# A nanobody against a tick nucleoredoxin-like protein

The surface this nanobody covers is a largely hydrophobic β-strand and the face of a neighbouring helix. It belongs to nucleoredoxin-like protein 2 isoform X3 from Dermacentor. The binder's CDR3 loop runs alongside the strand, backbone to backbone, while CDR2 reaches the helix. All structures and binding changes described here are computational predictions, not observations.

Target sequence: MADIFKGKSLIKKDGKSFPAEPVLRDKQLICLYFAAQWCPPCRMFTPVLANVYKDAKEDNLAIEVVFISADRNKQDMLNYMRTSHGDWYGLPFDDPLQRRTALPAAGASRGGYSR

Starting nanobody: QVQLQESGGGLVMTGGSLRLSCAVSGRTDSVGATAWFRQAPGKEREFVSGMILRLGFTYSADSVKDRFTISRDKTKNTVYLQMNSLKPEDTAVYYCAARDKHIILVNSGEFPYDYWGQGTQVTVSS

In silico complex, binder last:
Amino acid sequence: MADIFKGKSLIKKDGKSFPAEPVLRDKQLICLYFAAQWCPPCRMFTPVLANVYKDAKEDNLAIEVVFISADRNKQDMLNYMRTSHGDWYGLPFDDPLQRRTALPAAGASRGGYSR
Amino acid sequence: QVQLQESGGGLVMTGGSLRLSCAVSGRTDSVGATAWFRQAPGKEREFVSGMILRLGFTYSADSVKDRFTISRDKTKNTVYLQMNSLKPEDTAVYYCAARDKHIILVNSGEFPYDYWGQGTQVTVSS
């Protein structure tokens, strides 16, 4: 799992690309967040995770979130990131890992209530 | 290297409550996430609720999100599942699971947990 980012890039909500290794190298916790804009439970979940992420970064916790999109196209993915996500990273839309996991599984919508 | 032991299962009436406990021992400082799963007879194991320990972030399956709450007592290295408003369909063996890696999957049906307990039976009668 840790090696899944070797040689890969990550993107931010403005579409800028970053080599994954420097971004993730010093993180003690990396959260792979599986979601899509078309998923109503995900839309409720994402703001809660964004608040938790913001608080964690303000506390200097070495964490990172990488969004793994099940959106239908790149534009929907970036729109979702811009409108609802924290200031974290996404896996590029065309990465094969995005097709590996059906979303969301087991009704894990949580969101917001995973409190 | 990490051991998990569930307790607190049993028989309870519809509408009742139970609290399951999961004692975590061994290299507990290496655990990044914990979760509860359940398996009813003849069905596949399904995710119930999970927690990212460093963040205190929790999430639950839609079917239980308003009734079940995962929590943790840091001083006892124990994770709990508070189950309220129980229904017969909640009858299952409940498993505690833990992941000791720094990469955590959130909101995924494929959730690779490294350690599993032996399970505790919960039976909800009419």
């Amino acid at each position: 799992m840790a090696d899944i980012f070797k040689g890969k890039s990550l993107i931010k909500k403005d579409g800028k690309s970053f080599p994954a290794e420097p971004v993730l190298r010093d993180k003690q916790l990396i959260c792979l967040y599986f979601a899509a804009q078309w998923c109503p439970p995900c839309r409720m979940f994402t703001p809660v995770l964004a608040n938790v992420y913001k608080d964690a970064k303000e506390d200097n916790l070495a964490i990172e979130v990488v969004f793994i999109s099940a959106d239908r196209n790149k534009q929907d993915m970036l729109n979702y990131m811009r409108t609802s996500h924290g200031d974290w990273y996404g896996l590029p839309f065309d990465d094969p890992l995005q097709r590996r996991t059906a979303l969301p599984a087991a009704g894990a919508s949580r969101g917001g209530y995973s409190r | 290297q990490v051991q998990l032991q569930e307790s607190g299962g049993g028989l309870v009436m519809t509408g009742g409550s139970l609290r399951l406990s999961c004692a975590v021992s061994g290299r507990t400082d290496s655990v990044g996430a914990t979760a509860w799963f359940r398996q009813a007879p003849g069905k596949e194991r399904e995710f119930v609720s999970g927690m990212i320990l460093r963040l205190g972030f929790t999430y639950s399956a839609d079917s239980v999100k308003d009734r079940f709450t995962i929590s943790r007592d840091k001083t006892k290295n124990t994770v709990y599942l508070q189950m309220n408003s129980l229904k017969p369909e909640d009858t299952a063996v409940y498993y505690c699971a833990a992941r000791d890696k720094h990469i955590i999957l959130v909101n995924s049906g494929e959730f690779p947990y490294d350690y599993w307990g032996q399970g505790t039976q919960v039976t909800v009668s009419s």

Numbering is sequential along each chain and follows no antibody scheme. Residues belong to the binder unless assigned to the target. Each step modifies the current lead, initially the starting nanobody, and is compared with it.

## 1. Positions 52, 105 and 107

Methionine in place of Ile52, tryptophan in place of Leu105 and aspartate in place of Asn107 are together predicted to diminish binding sharply. Originally, Ile52 in CDR2 touches target Cys31. In CDR3, Leu105 meets target Met1, Leu32 and Phe34, and Asn107 hydrogen-bonds to the backbone of target Phe34. The variant cannot be placed reliably, and no single change can be blamed.

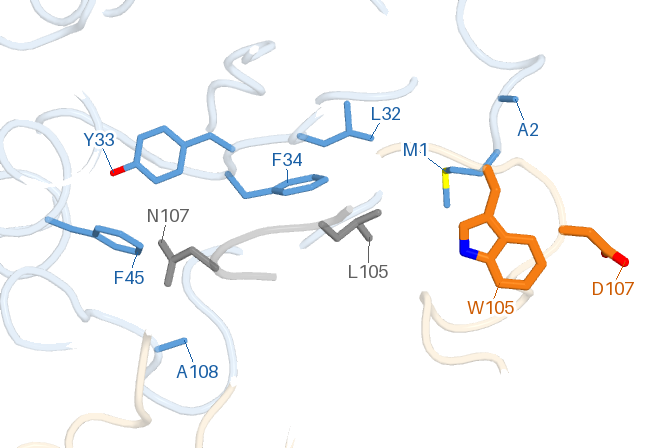
Aspartate at 107 and tryptophan at 105 are overlaid on the earlier pose near target Leu32, Tyr33 and Phe34, with old side chains gray, new ones orange and target residues blue. These views use one predicted model apiece and draw its polar contacts as dashes; some don't hold up in repeat predictions, and the text doesn't count them.

## 2. Position 105

Asparagine in place of Leu105 is predicted to boost binding. The polar side chain stays against target Phe34 but leaves target Met1 and Leu32. The binder shifts, bringing Asn107 against target Phe34, while Val106 loses its backbone hydrogen bond to that residue. These mixed exchanges do not readily explain the gain. The variant becomes the current lead.

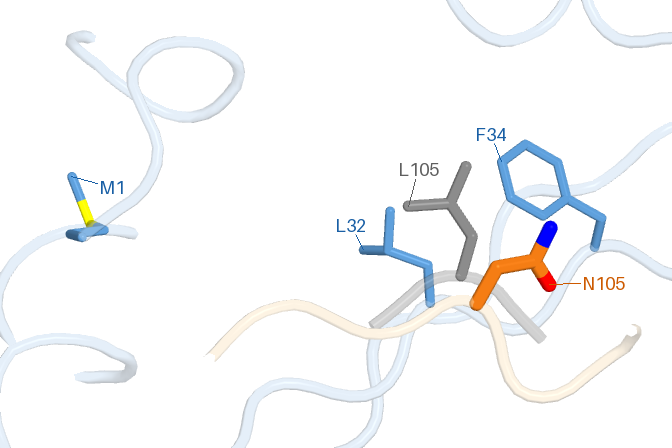
Asparagine replaces Leu105 near target Met1, Leu32 and Phe34.

## 3. Position 57

In CDR2, leucine in place of Phe57 is predicted to boost binding. The aromatic ring lies across the target helix at Phe45, Val48, Leu49 and Val52; leucine retains only target Phe45 and Val52. Since the pose moves, a smaller hydrophobic group may let the loop settle more comfortably. Leu57 joins Asn105 in the current lead.

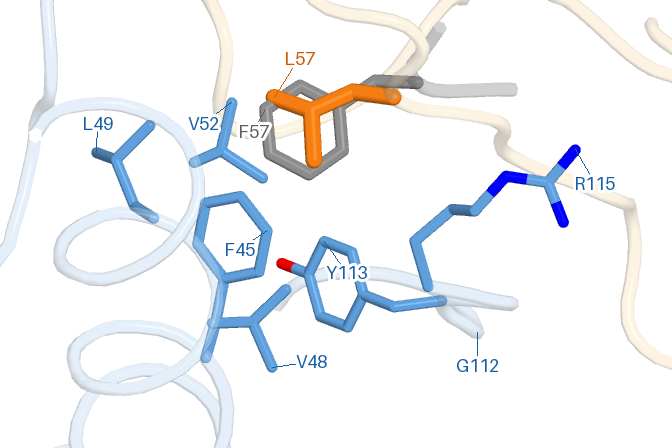
Leucine replaces Phe57 beside target Phe45, Val48, Leu49 and Val52.

## 4. Position 105

With serine in place of Asn105, predicted binding diminishes greatly. Asparagine rests against target Phe34, whereas serine only grazes target Leu32 and Phe34. The binder moves, and Val106 parts from target Leu49. Serine may be too short to hold this position, so polarity alone seems insufficient.

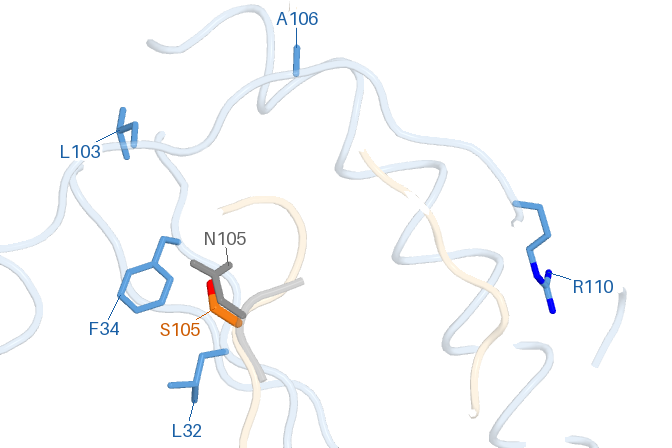
Serine replaces Asn105 near target Leu32 and Phe34.

## 5. Position 55

Tryptophan in place of Leu55 is predicted to diminish binding severely. This CDR2 leucine nestles against target Val52 and Ile63, an aliphatic patch suited to its shape. No dependable pose emerges with tryptophan, whose rigid indole is probably too bulky.

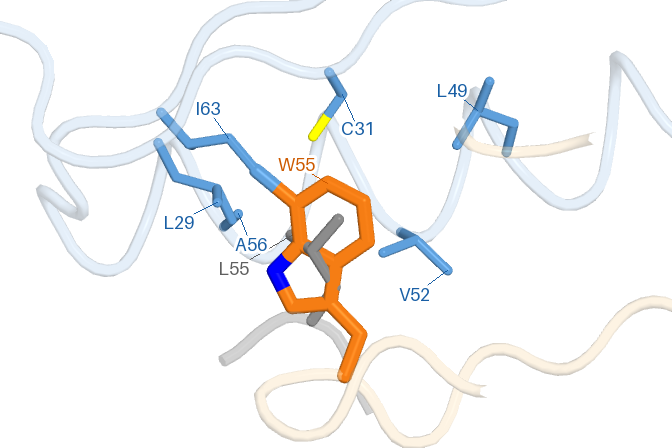
Tryptophan replaces Leu55 near target Leu29, Val52 and Ile63.

## 6. Position 59

Asparagine in place of Tyr59 is predicted to diminish binding markedly. In the current lead, this CDR2 tyrosine leans on target Tyr113. Asparagine keeps that neighbour, touches target Gly112 and hydrogen-bonds to the backbone of target Gly111. However, Leu57 loses target Phe45, and Val106 loses target Leu49. The new polar bond apparently cannot repay the lost hydrophobic contact.

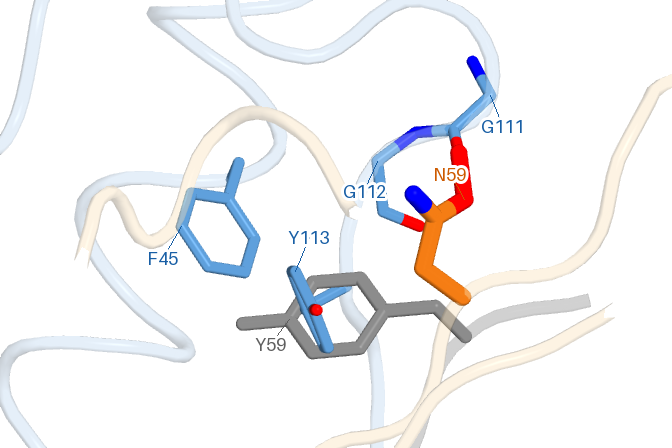
Asparagine replaces Tyr59 beside target Gly111, Gly112 and Tyr113.

## 7. Position 103

Proline in place of Ile103 greatly diminishes predicted binding. The CDR3 isoleucine fits against target Ala2, Ile30 and Leu32, while the variant finds no convincing placement. Proline offers less hydrophobic reach and restricts the backbone, which may distort the pairing with the target strand.

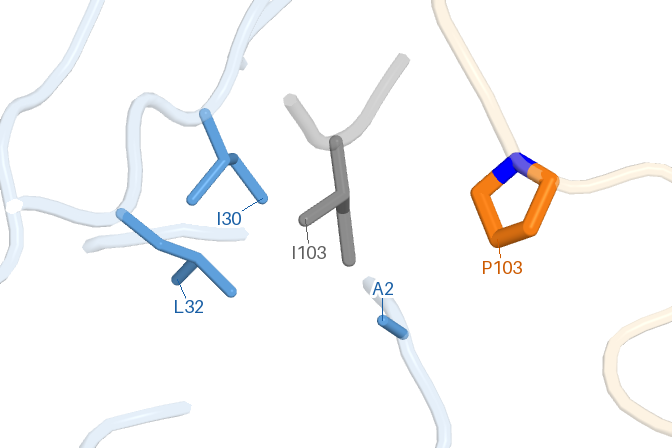
Proline at 103 is overlaid on the earlier pose near target Ala2, Ile30 and Leu32.

## 8. Position 105

Arginine in place of Asn105 is predicted to diminish binding steeply. A compact, neutral amide beside target Phe34 gives way to a long cation, and the pose becomes uncertain. Length, charge or both may be unwelcome here.

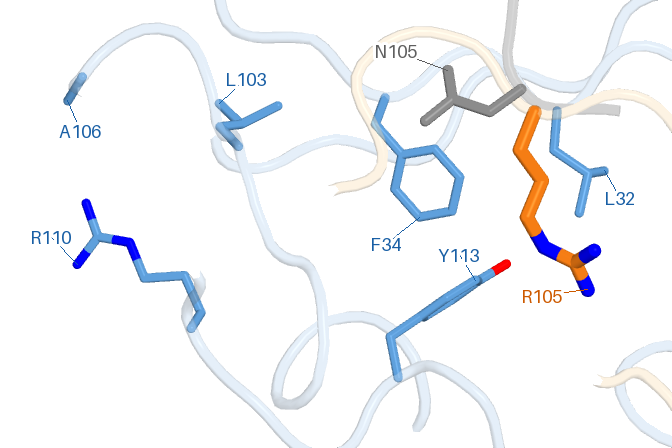
Arginine replaces Asn105 near target Leu32, Phe34 and Arg110.

## 9. Position 106

Glycine in place of Val106 is predicted to diminish binding drastically. Valine sits among target Cys31, Tyr33 and Leu49, bridging strand and helix, while its backbone bonds to that of target Leu32. Glycine yields no reliable complex, plausibly because it empties this space and loosens CDR3.

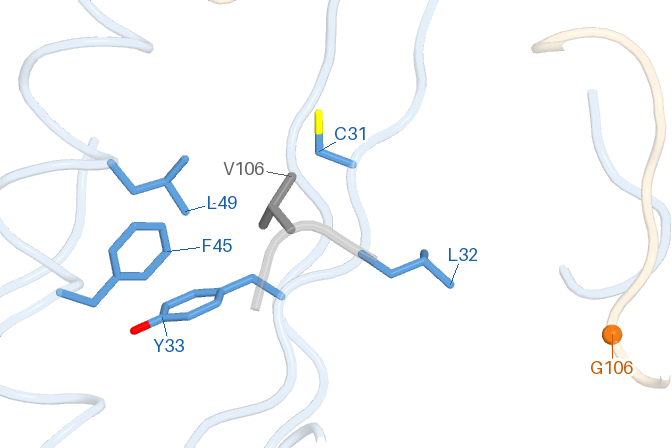
Glycine at 106 is overlaid on the earlier pose near target Cys31, Tyr33 and Leu49.

## 10. Position 106

With phenylalanine in place of Val106, predicted binding diminishes sharply. The variant has no well-defined pose. Although hydrophobic, the ring probably exceeds the room that valine occupies between the target's strand and helix.

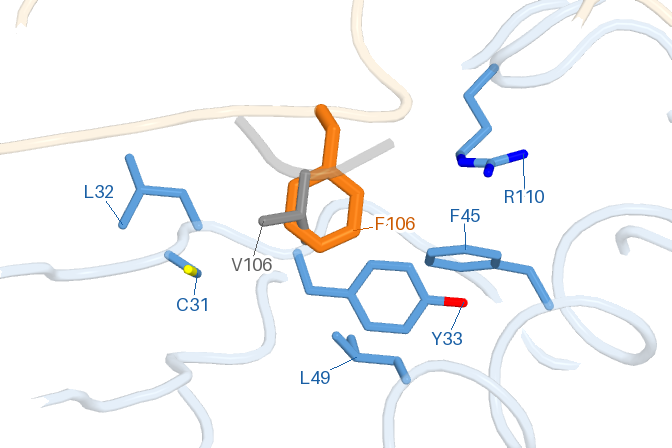
Phenylalanine replaces Val106 near target Cys31, Tyr33, Phe45 and Leu49.

## 11. Position 106

Lysine in place of Val106 is predicted to diminish binding heavily. Its contacts cannot be assigned with confidence. Taking valine's place would presumably bury a charge among uncharged, mostly hydrophobic neighbours.

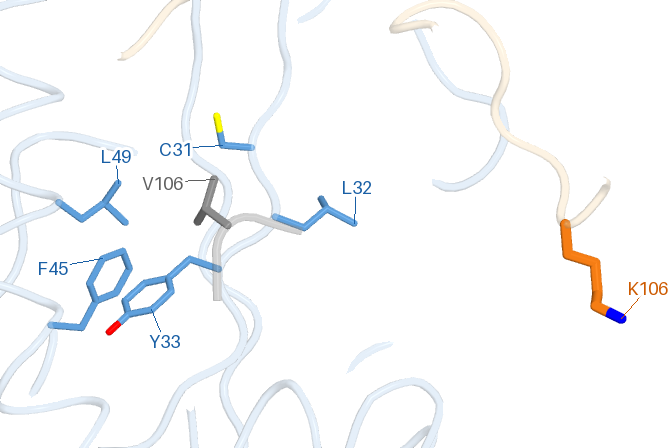
Lysine at 106 is overlaid on the earlier pose beside target Cys31, Tyr33 and Leu49.

## 12. Positions 58, 105 and 107

Serine in place of Thr58, tryptophan in place of Asn105 and leucine in place of Asn107 are jointly predicted to diminish binding greatly. Thr58 in CDR2 hydrogen-bonds to target Ser114, and both asparagines touch target Phe34. No trustworthy pose remains. Added bulk at 105 or the missing amide at 107 could contribute, but the effects are inseparable.

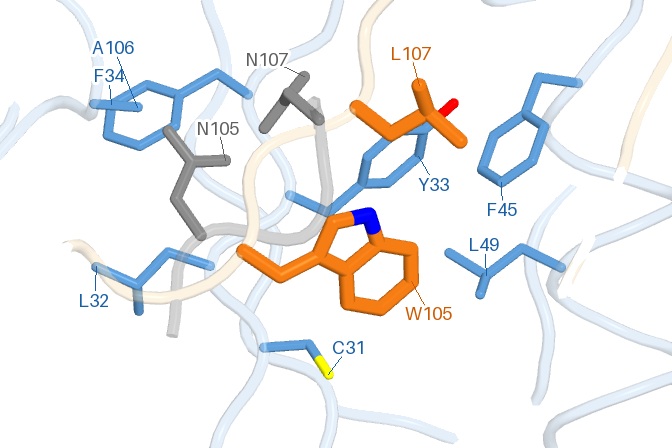
Leucine at 107 and tryptophan at 105 appear near target Leu32, Tyr33 and Phe34.

## 13. Position 104

Valine in place of Ile104 is predicted to diminish binding strongly. Both residues touch target Leu29 and Cys31 and pair with the backbone of target Ile30 and Leu32, so local contacts do not explain the loss. The binder does shift, with Asn107 trading its close fit against target Phe34 for target Phe45. Isoleucine's extra carbon may help seat CDR3.

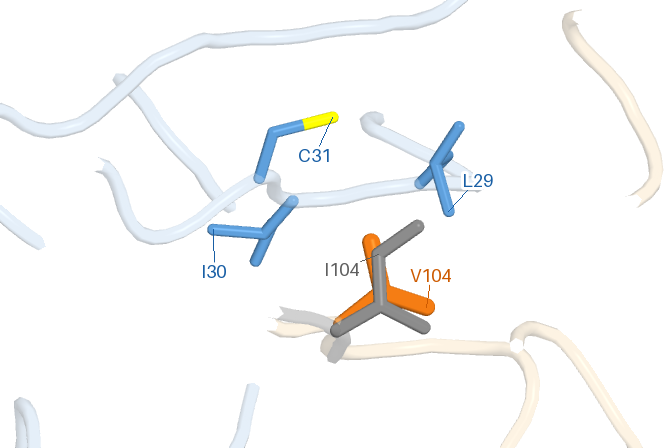
Valine replaces Ile104 beside target Leu29, Ile30 and Cys31.

## 14. Positions 55, 56 and 102

Isoleucine in place of Leu55, serine in place of Gly56 and lysine in place of His102 are together predicted to boost binding. Ile55 keeps target Val52 and exchanges target Ile63 for Leu29. Ser56, like glycine, only brushes the target's C-terminal end. In CDR3, Lys102 preserves the backbone pairing with target Ile30, reaches target Met1 and adds a hydrogen bond to the backbone of target Lys27. That bond or the rearranged hydrophobic contacts may help, though no change is isolated. All three enter the current lead.

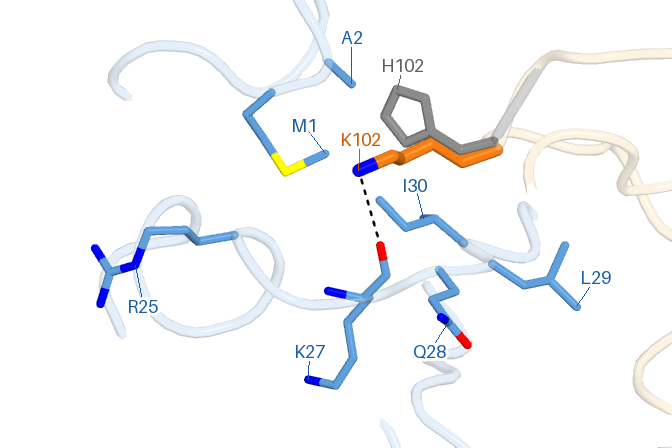
Lysine replaces His102 near target Met1, Lys27 and Ile30.

## 15. Position 54

Methionine in place of Arg54 is predicted to leave binding about unchanged. This CDR2 arginine touches target Gln28 and Leu29 and hydrogen-bonds to the glutamine. Methionine gives up the bond but extends to target Leu61 and Ile63, while Thr58 gains hydrogen bonding to target Gly112. Gains and losses seem to balance, and the current lead keeps arginine.

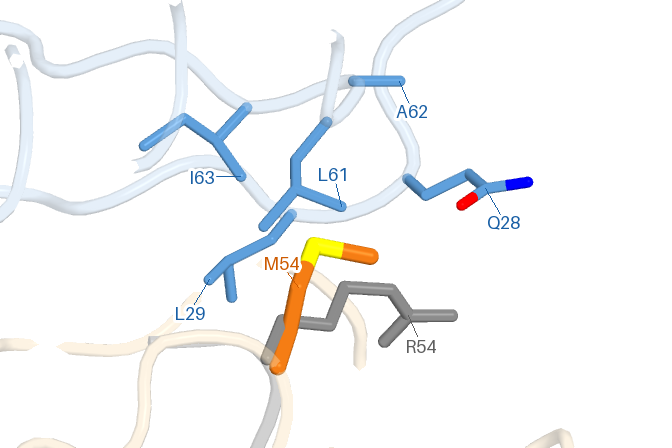
Methionine replaces Arg54 near target Gln28, Leu29, Leu61 and Ile63.

## 16. Positions 103, 106 and 108

Combining phenylalanine in place of Ile103, glycine in place of Val106 and threonine in place of Ser108 is predicted to diminish binding severely. Ile103 and Val106 lie against the target strand, whereas Ser108 has no consistent partner. The variant's placement is unresolved. Glycine could account for the loss, given step 9, leaving the other changes unjudged.

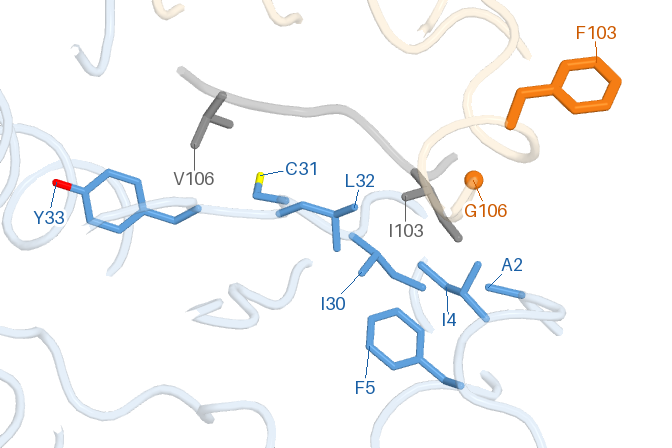
Glycine at 106 and phenylalanine at 103 are overlaid on the earlier pose along target Ile30 to Tyr33.

## 17. Position 107

Methionine in place of Asn107 greatly diminishes predicted binding. Asparagine touches target Phe34 and hydrogen-bonds to its backbone. Methionine instead reaches target Tyr33, Pro41, Phe45 and Tyr113 in a shifted pose. Broader hydrophobic contact appears to be a poor substitute for the amide's directional bond.

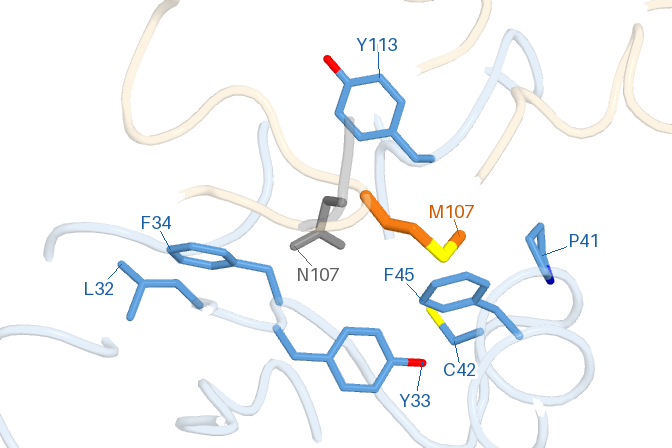
Methionine replaces Asn107 among target Tyr33, Phe34, Pro41, Phe45 and Tyr113.

## 18. Position 106

Tryptophan in place of Val106 is predicted to diminish binding drastically. Valine's fit among target Cys31, Tyr33 and Leu49 gives way to an uncertain pose. Taken with glycine, phenylalanine and lysine, this suggests a site that needs filling but has little spare room.

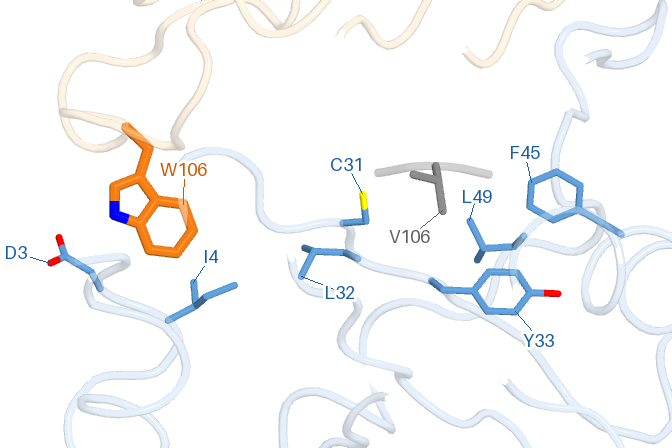
Tryptophan at 106 is overlaid on the earlier pose near target Cys31, Tyr33 and Leu49.

## What the target wants

The best design comes from step 14 and carries Ile55, Ser56, Leu57, Lys102 and Asn105. Together these changes are predicted to boost binding greatly over the start, with a confidently modelled interface.

Final nanobody: QVQLQESGGGLVMTGGSLRLSCAVSGRTDSVGATAWFRQAPGKEREFVSGMILRISLTYSADSVKDRFTISRDKTKNTVYLQMNSLKPEDTAVYYCAARDKKIINVNSGEFPYDYWGQGTQVTVSS

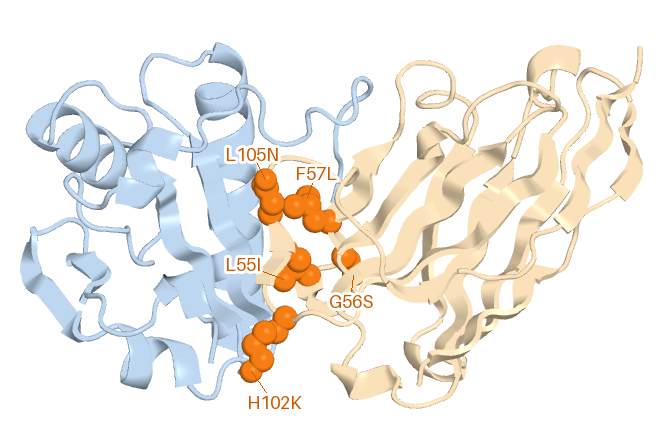
The whole final complex shows the target in pale blue, the binder in pale orange and the changed side chains as orange spheres.

The predictions favor a CDR3 whose backbone at 102, 104 and 106 pairs with target Ile30 and Leu32. Branched aliphatic side chains support it: isoleucine at 103 and 104, and valine at 106. Beside target Phe34, asparagine is the preferred residue among those tried at both 105 and 107.

In CDR2, they favor medium-sized aliphatic residues at 55 and 57 against the target helix, and tyrosine at 59 against target Tyr113. Thr58 and framework Ser60 add hydrogen bonds to the target's tail. Position 54 accepts arginine or methionine, while Ile55, Ser56 and Lys102 are supported only as a set.

The predictions argue against proline at 103, shortening 104, serine or arginine at 105, and tryptophan at 55. They also discourage removing the ring at 59 or the amide at 107 and, most consistently, making 106 empty, bulky or positively charged.